# Exploring a nanobody interface with ferritin

Target, ferritin from Gammaproteobacteria: MLKTDMIDKLNEQMNLELYSSLLYQQMSAWCSYHSFEGAAAFLRRHAQEEMTHMQRLFDYLTDTGSLPRINAIASPFAEYASLDELFRQTYEHEQLINAKK

Starting nanobody binder, numbered sequentially: QVQLQESGGGLVQPGGSLRLSCTASESIVLFDEMGWYRQISGKERELVARIKANDGSTDYSDSVKGRFTITRDNTKNTVYLQMNSLKRGDTAVYYCNARRSSVSSSYDIWGQGTQVTVSS

All structures and binding outcomes here are computed predictions, not measurements.

## Round 1

Could S27G/R100T/S102M give the binder a tighter hold on the target?

Prediction: No, a much looser hold than the starting design, which remains the baseline. Binder S27 (CDR1) and S102 (CDR3) only graze the target, but R100 (CDR3) forms salt bridges with target E17 and E50 and a hydrogen bond with H53. The variant has no reliable pose. Losing that network is a plausible cause, though no replacement is isolated.

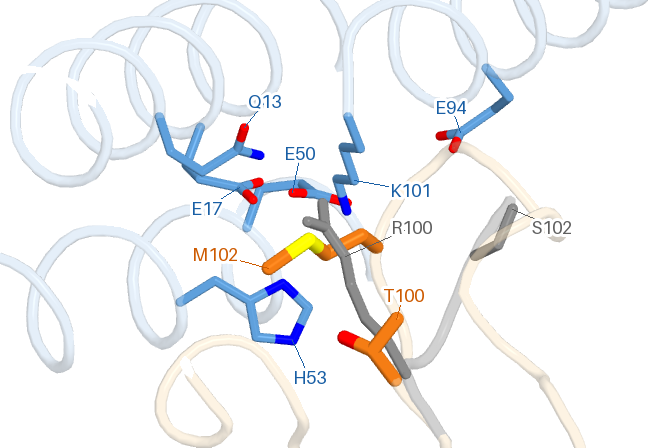
R100T/S102M overlaid on the baseline pose near target E17, E50 and H53, with old side chains gray, new ones orange and target residues blue. Here and below, any dashes link polar atoms that lie close in one sampled model; the text goes by what most predictions agree on, which may be fewer bonds.

## Round 2

Is the F31Y/R100G/V103F variant a weaker or stronger partner for the target?

Prediction: Weaker, it appears, with an uncertain pose. Glycine removes binder R100's salt bridges, while phenylalanine may crowd the pocket that V103 occupies among target Y24, F42, H46, F87 and T90. Binder F31 bonds to target R56 through its backbone, which tyrosine could also do.

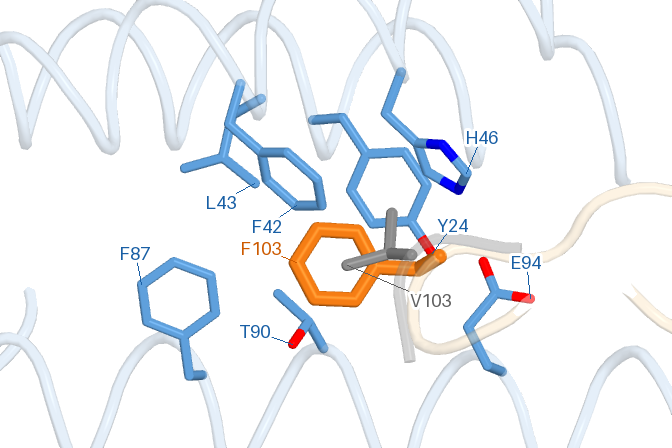
V103F among target Y24, F42, H46, F87 and T90.

## Round 3

Does L30I/N54F/S102D weaken or strengthen the binder's association with the target?

Prediction: It weakens it, and the binder cannot be placed with confidence. In the baseline, binder L30 rests against target Q13 and L57, and N54 (CDR2) hydrogen-bonds to target R56. Phenylalanine lacks that polar group, and aspartate at 102 may be repelled by target E94.

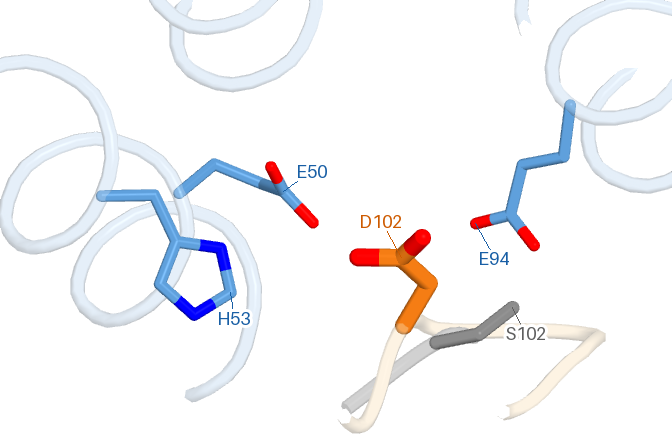
S102D near target E50, H53 and E94.

## Round 4

Does the F31L/D32L/V103L variant bind more tightly or more loosely than the baseline?

Prediction: Far more loosely, with no dependable pose. Binder D32 (CDR1) makes a salt bridge with target R56 and a hydrogen bond with H53, and leucine's side chain can supply neither. The changes of shape at 31 and 103 may also contribute.

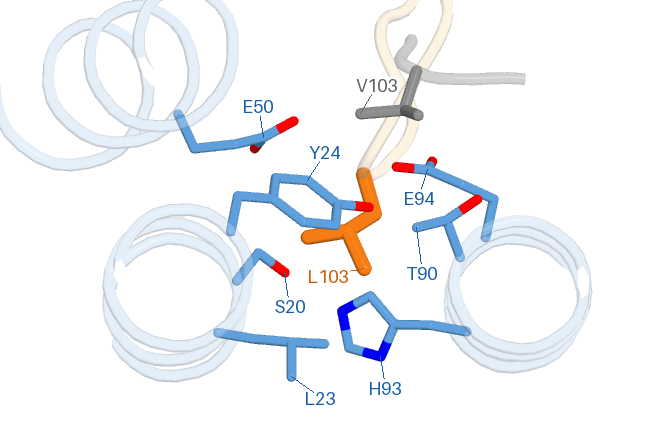
V103L overlaid on the baseline pose near target L23, Y24, T90 and E94.

## Round 5

Could S101V/S102Q/V103I tighten the binder's hold?

Prediction: Yes, a much tighter hold, making this the new baseline. Two CDR3 serines that only brushed the target give way to closer contacts: binder V101 packs against target E49, while Q102 lies along target E94 and hydrogen-bonds to N98. Binder I103 keeps the pocket contacts and adds a backbone hydrogen bond to target E94, which binder S104 now bonds through both backbone and side chain. Together these seem to outweigh binder D32's new proximity to the like-charged target E49.

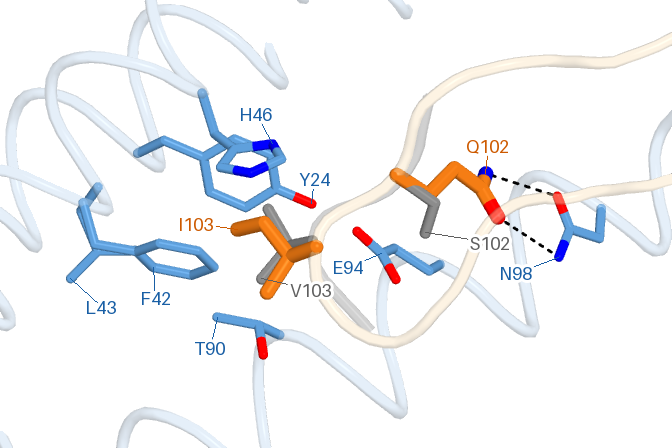
V103I/S102Q with target Y24, F42, H46, E94 and N98.

## Round 6

Is D32L/R100E/I103N a weaker or stronger partner for ferritin?

Prediction: Much weaker, it appears, and its placement is unresolved. The binder gives up D32's salt bridge to target R56 and reverses the charge facing target E17 and E50. Asparagine at 103 also brings a polar amide to a largely hydrophobic pocket. Any of these could be costly.

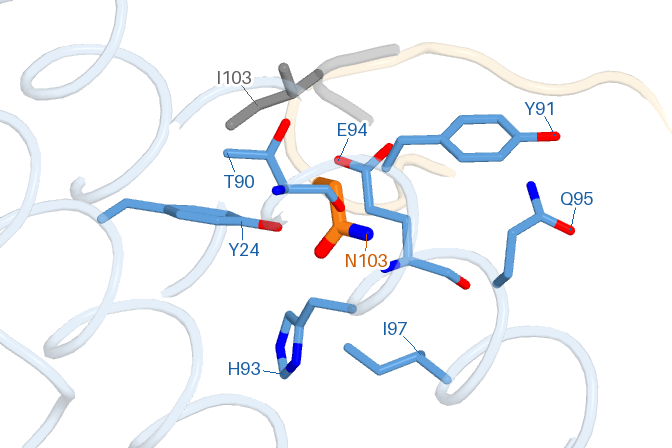
I103N overlaid on the baseline pose near target Y24, T90, Y91 and E94.

## Round 7

Does S27I/R100H/Y107D weaken or strengthen the association?

Prediction: It weakens it greatly. Binder I27 gains packing against target M6, L10 and Y60. However, H100 contacts target H53 and K101 without engaging E17 or E50, and D107 loses tyrosine's packing against target N98 and K101. Binder L30 also parts from target Q13, and framework N74 from target Y60. The added hydrophobic contact apparently cannot repay these losses.

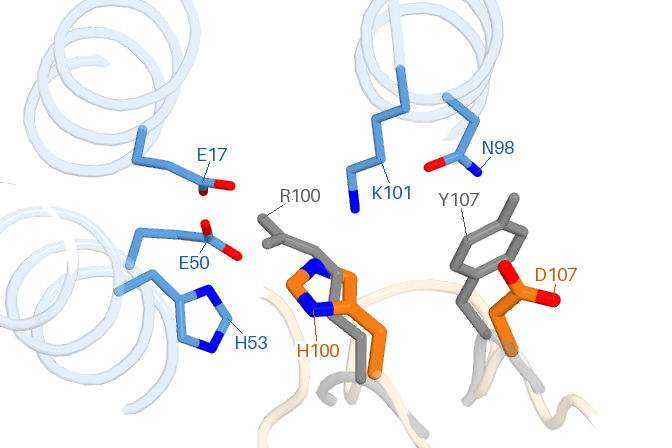
R100H/Y107D with target E17, E50, H53, N98 and K101.

## Round 8

Does V101G/Q102T/S106D bind more tightly or more loosely than the baseline?

Prediction: More loosely. Binder G101 loses the packing against target E49, and the shorter T102 makes no hydrogen bond to target N98. Binder I103's backbone bond to target E94 also disappears. Position 106 has no lasting contact before or after, so the shortened side chains are the likelier cause.

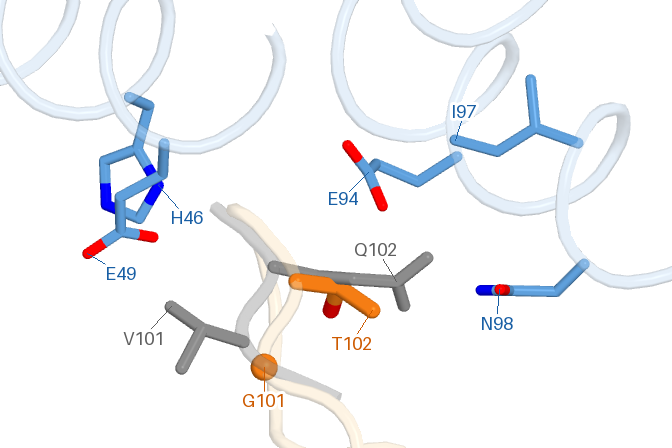
Q102T/V101G near target H46, E49, E94 and N98.

## Round 9

Could V101I/I103V/S104K give the binder a firmer grip?

Prediction: No, a far looser one, without a trustworthy pose. The replacements at 101 and 103 are conservative, but lysine removes the small hydroxyl with which binder S104 bonds to target E94. An opposite charge may be no substitute for that fit, although its effect is not tested alone.

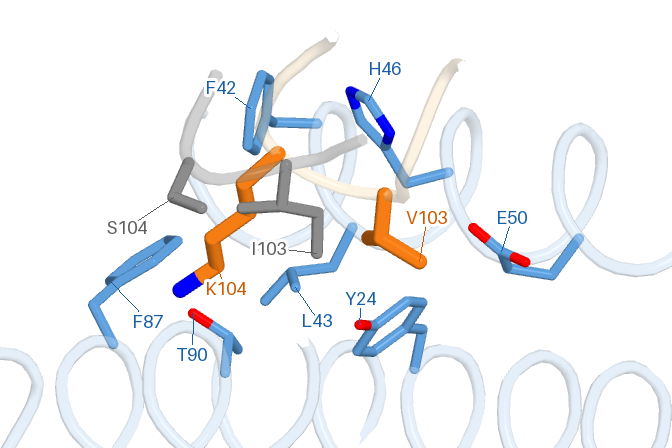
I103V/S104K overlaid on the baseline pose near target Y24, F42, H46 and E50.

## Round 10

Is V101S/Q102S a weaker or stronger partner for the target?

Prediction: Far weaker, it appears. The restored serines make only glancing contacts, and binder I103 and S104 both lose their backbone bonds to target E94. This variant is the starting design plus V103I, so that replacement alone does not explain the gain in round 5. The V101/Q102 pair probably helps seat the neighboring loop residues.

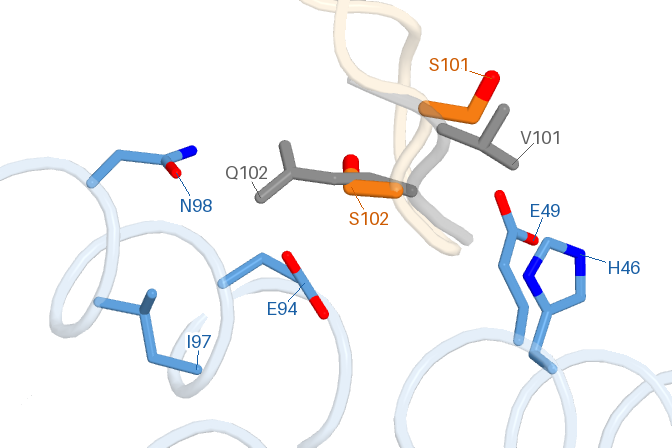
V101S/Q102S near target H46, E49, E94 and N98.

## Round 11

Does L30G/D32L/Y107K weaken or strengthen the association?

Prediction: It weakens it sharply, leaving no convincing pose. The binder loses the leucine against target Q13 and L57, the aspartate linking target H53 and R56, and the ring against target N98 and K101. Lysine at 107 might also repel target K101.

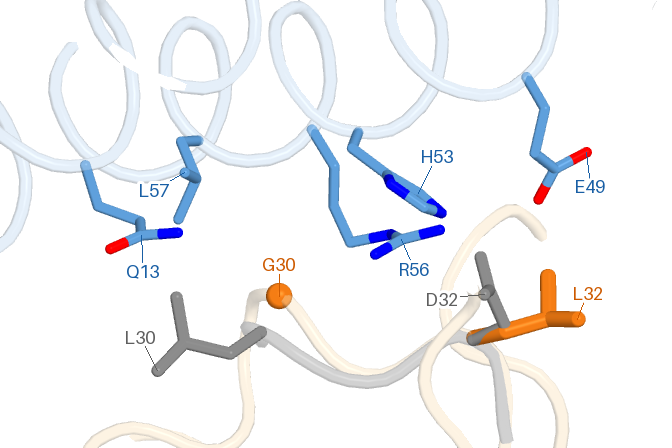
D32L/L30G overlaid on the baseline pose near target Q13, H53, R56 and L57.

## Round 12

Does V29Y/D32T bind more tightly or more loosely than the baseline?

Prediction: Much more loosely, and the binding geometry is uncertain. Binder V29 sits against target Y60 and bonds to R56 through its backbone, an arrangement a bulky tyrosine could disturb. Threonine at 32 is polar but cannot form aspartate's salt bridge with target R56.

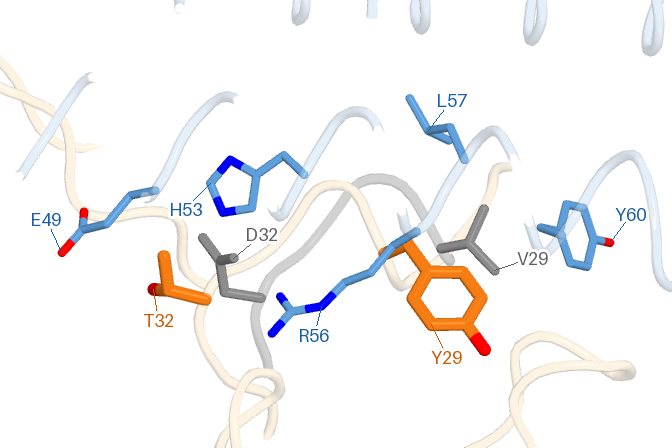
V29Y/D32T with target E49, H53, R56, L57 and Y60.

## Round 13

Could R100Y/I103A tighten the binder's hold?

Prediction: Yes, a tighter hold, and this becomes the baseline. Binder Y100 trades salt bridges for hydrogen bonds to target E17 and E50 and keeps the bond to H53. It also packs against target K101, where arginine brought a like charge. Binder A103 loses target F87 and T90 but retains Y24, F42, H46 and the backbone bond to E94. Binder V2 and F31 gain a backbone bond and packing, respectively, with target K101. Neither replacement is isolated, but together they suggest that position 100 can work without a charge.

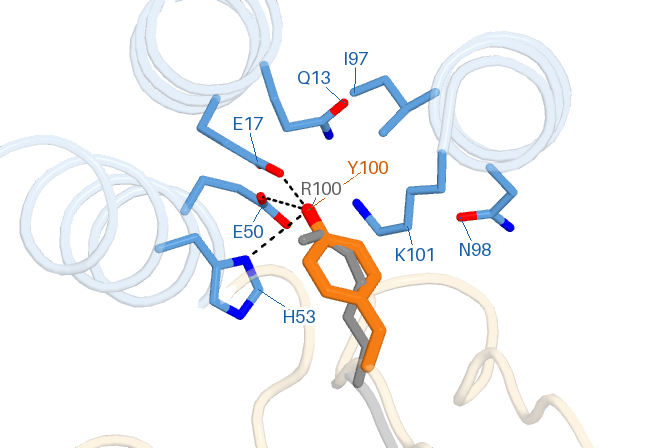
R100Y among target E17, E50, H53 and K101.

## Round 14

Is S27F/L30F/A103I a weaker or stronger partner for ferritin?

Prediction: Apparently neither, so the baseline stands. Binder F27 extends serine's contact with target M6 to K9 and L10. Binder F30 keeps target Q13 and L57, loses L10 and adds a backbone bond to R56. Binder I103 regains target T90, while S104 loses its packing against target Y91. The gains and losses may cancel.

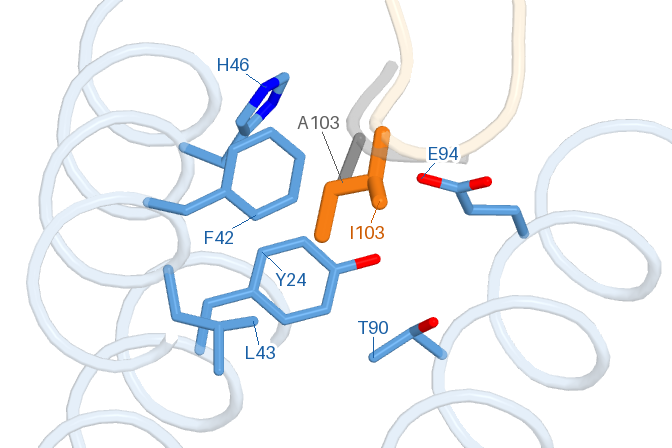
A103I with target Y24, F42, H46, T90 and E94.

## Round 15

Does S27F/L30F/Y100R weaken or strengthen the association?

Prediction: It strengthens it, and all three replacements enter the baseline. Binder F27 now spreads across target M6, K9, L10, Q13, L57 and K101. Binder F30 packs against target Q13, I97 and K101 and bonds to R56 through its backbone. Binder R100 restores the salt bridges to target E17 and E50, although binder V2, F31 and Y107 each lose a contact with target K101. The same phenylalanines came with no gain in round 14, so their value may depend on the residues at 100 and 103.

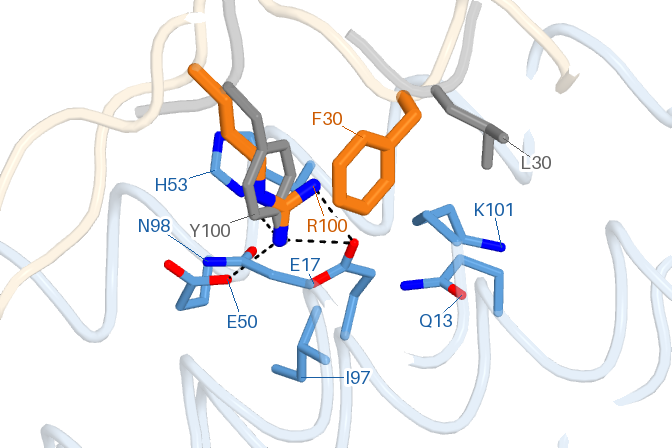
Y100R/L30F with target Q13, E17, E50, H53, I97 and K101.

## Round 16

Does F31E/D32V/R100V bind more tightly or more loosely than the baseline?

Prediction: Far more loosely, with no reliable placement. The valines remove the binder's salt bridges to target R56, E17 and E50, along with both side-chain hydrogen bonds to H53. Glutamate at 31 evidently does not compensate, despite the positive target R56 nearby.

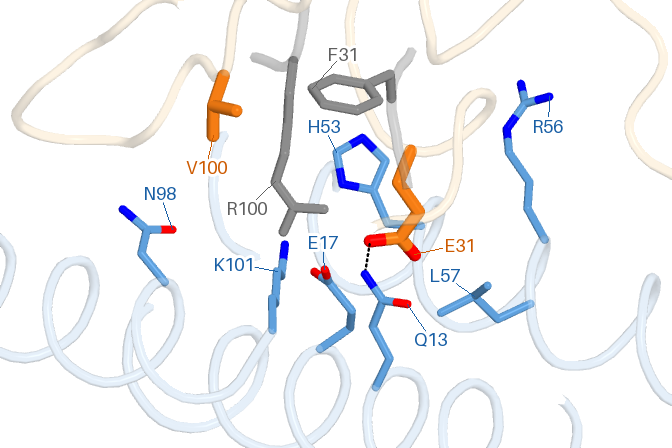
F31E/R100V near target E17, H53, R56 and K101.

## Round 17

Could F27S/F30M/D32E give the binder a tighter hold?

Prediction: No, a much looser hold, with the pose in doubt. The binder loses both rings that cover the target surface around Q13. Glutamate preserves the charge at 32, but its extra length may suit target H53 and R56 poorly. These effects cannot be separated.

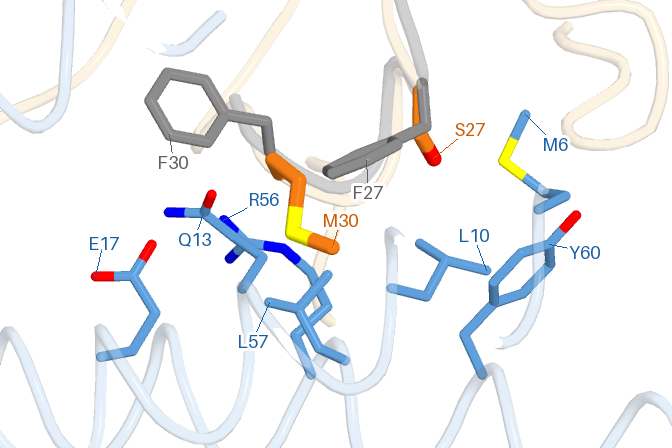
F30M/F27S overlaid on the baseline pose near target M6, L10, Q13 and L57.

## What this target wants

The best design comes from round 15 and carries S27F/L30F/S101V/S102Q/V103A relative to the start. It has a confidently modeled interface and is predicted to bind far more strongly than the starting nanobody.

Final sequence: QVQLQESGGGLVQPGGSLRLSCTASEFIVFFDEMGWYRQISGKERELVARIKANDGSTDYSDSVKGRFTITRDNTKNTVYLQMNSLKRGDTAVYYCNARRVQASSSYDIWGQGTQVTVSS

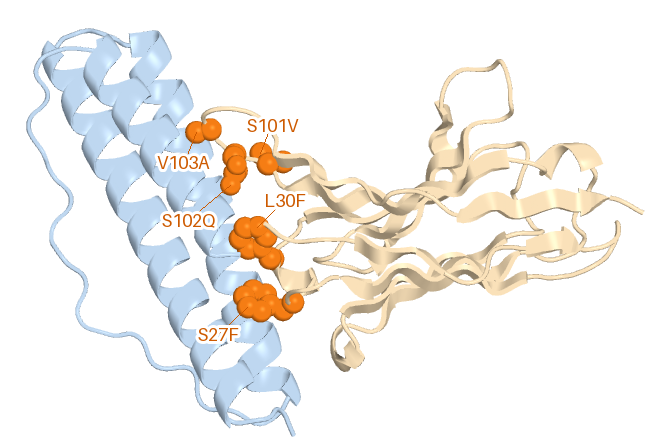
The whole final complex, with the target pale blue, the binder pale orange and side chains that differ from the start as orange spheres.

The predictions favor polar anchors around target H53. Binder D32 pairs with target R56, supported by binder N54 and the backbone at 29–31. Binder position 100 needs to reach target E17 and E50, as arginine and tyrosine both do.

Further along CDR3, they favor V101 against target E49, Q102 reaching target N98, S104 bonding to target E94 and Y107 resting on target N98. A modest nonpolar side chain at 103, alanine or isoleucine, suits the pocket by target Y24, F42 and H46. In CDR1, phenylalanines at 27 and 30 cover the target around Q13 and are favored in combination with R100 and A103.

The predictions argue against shrinking binder positions 101 and 102 together. Every variant that replaces D32, or puts anything but arginine or tyrosine at 100, also fares worse, as do those with leucine, phenylalanine or asparagine at 103 or charged residues at 104 or 107. These replacements always come with others, so each is a reason for caution rather than a proven cause.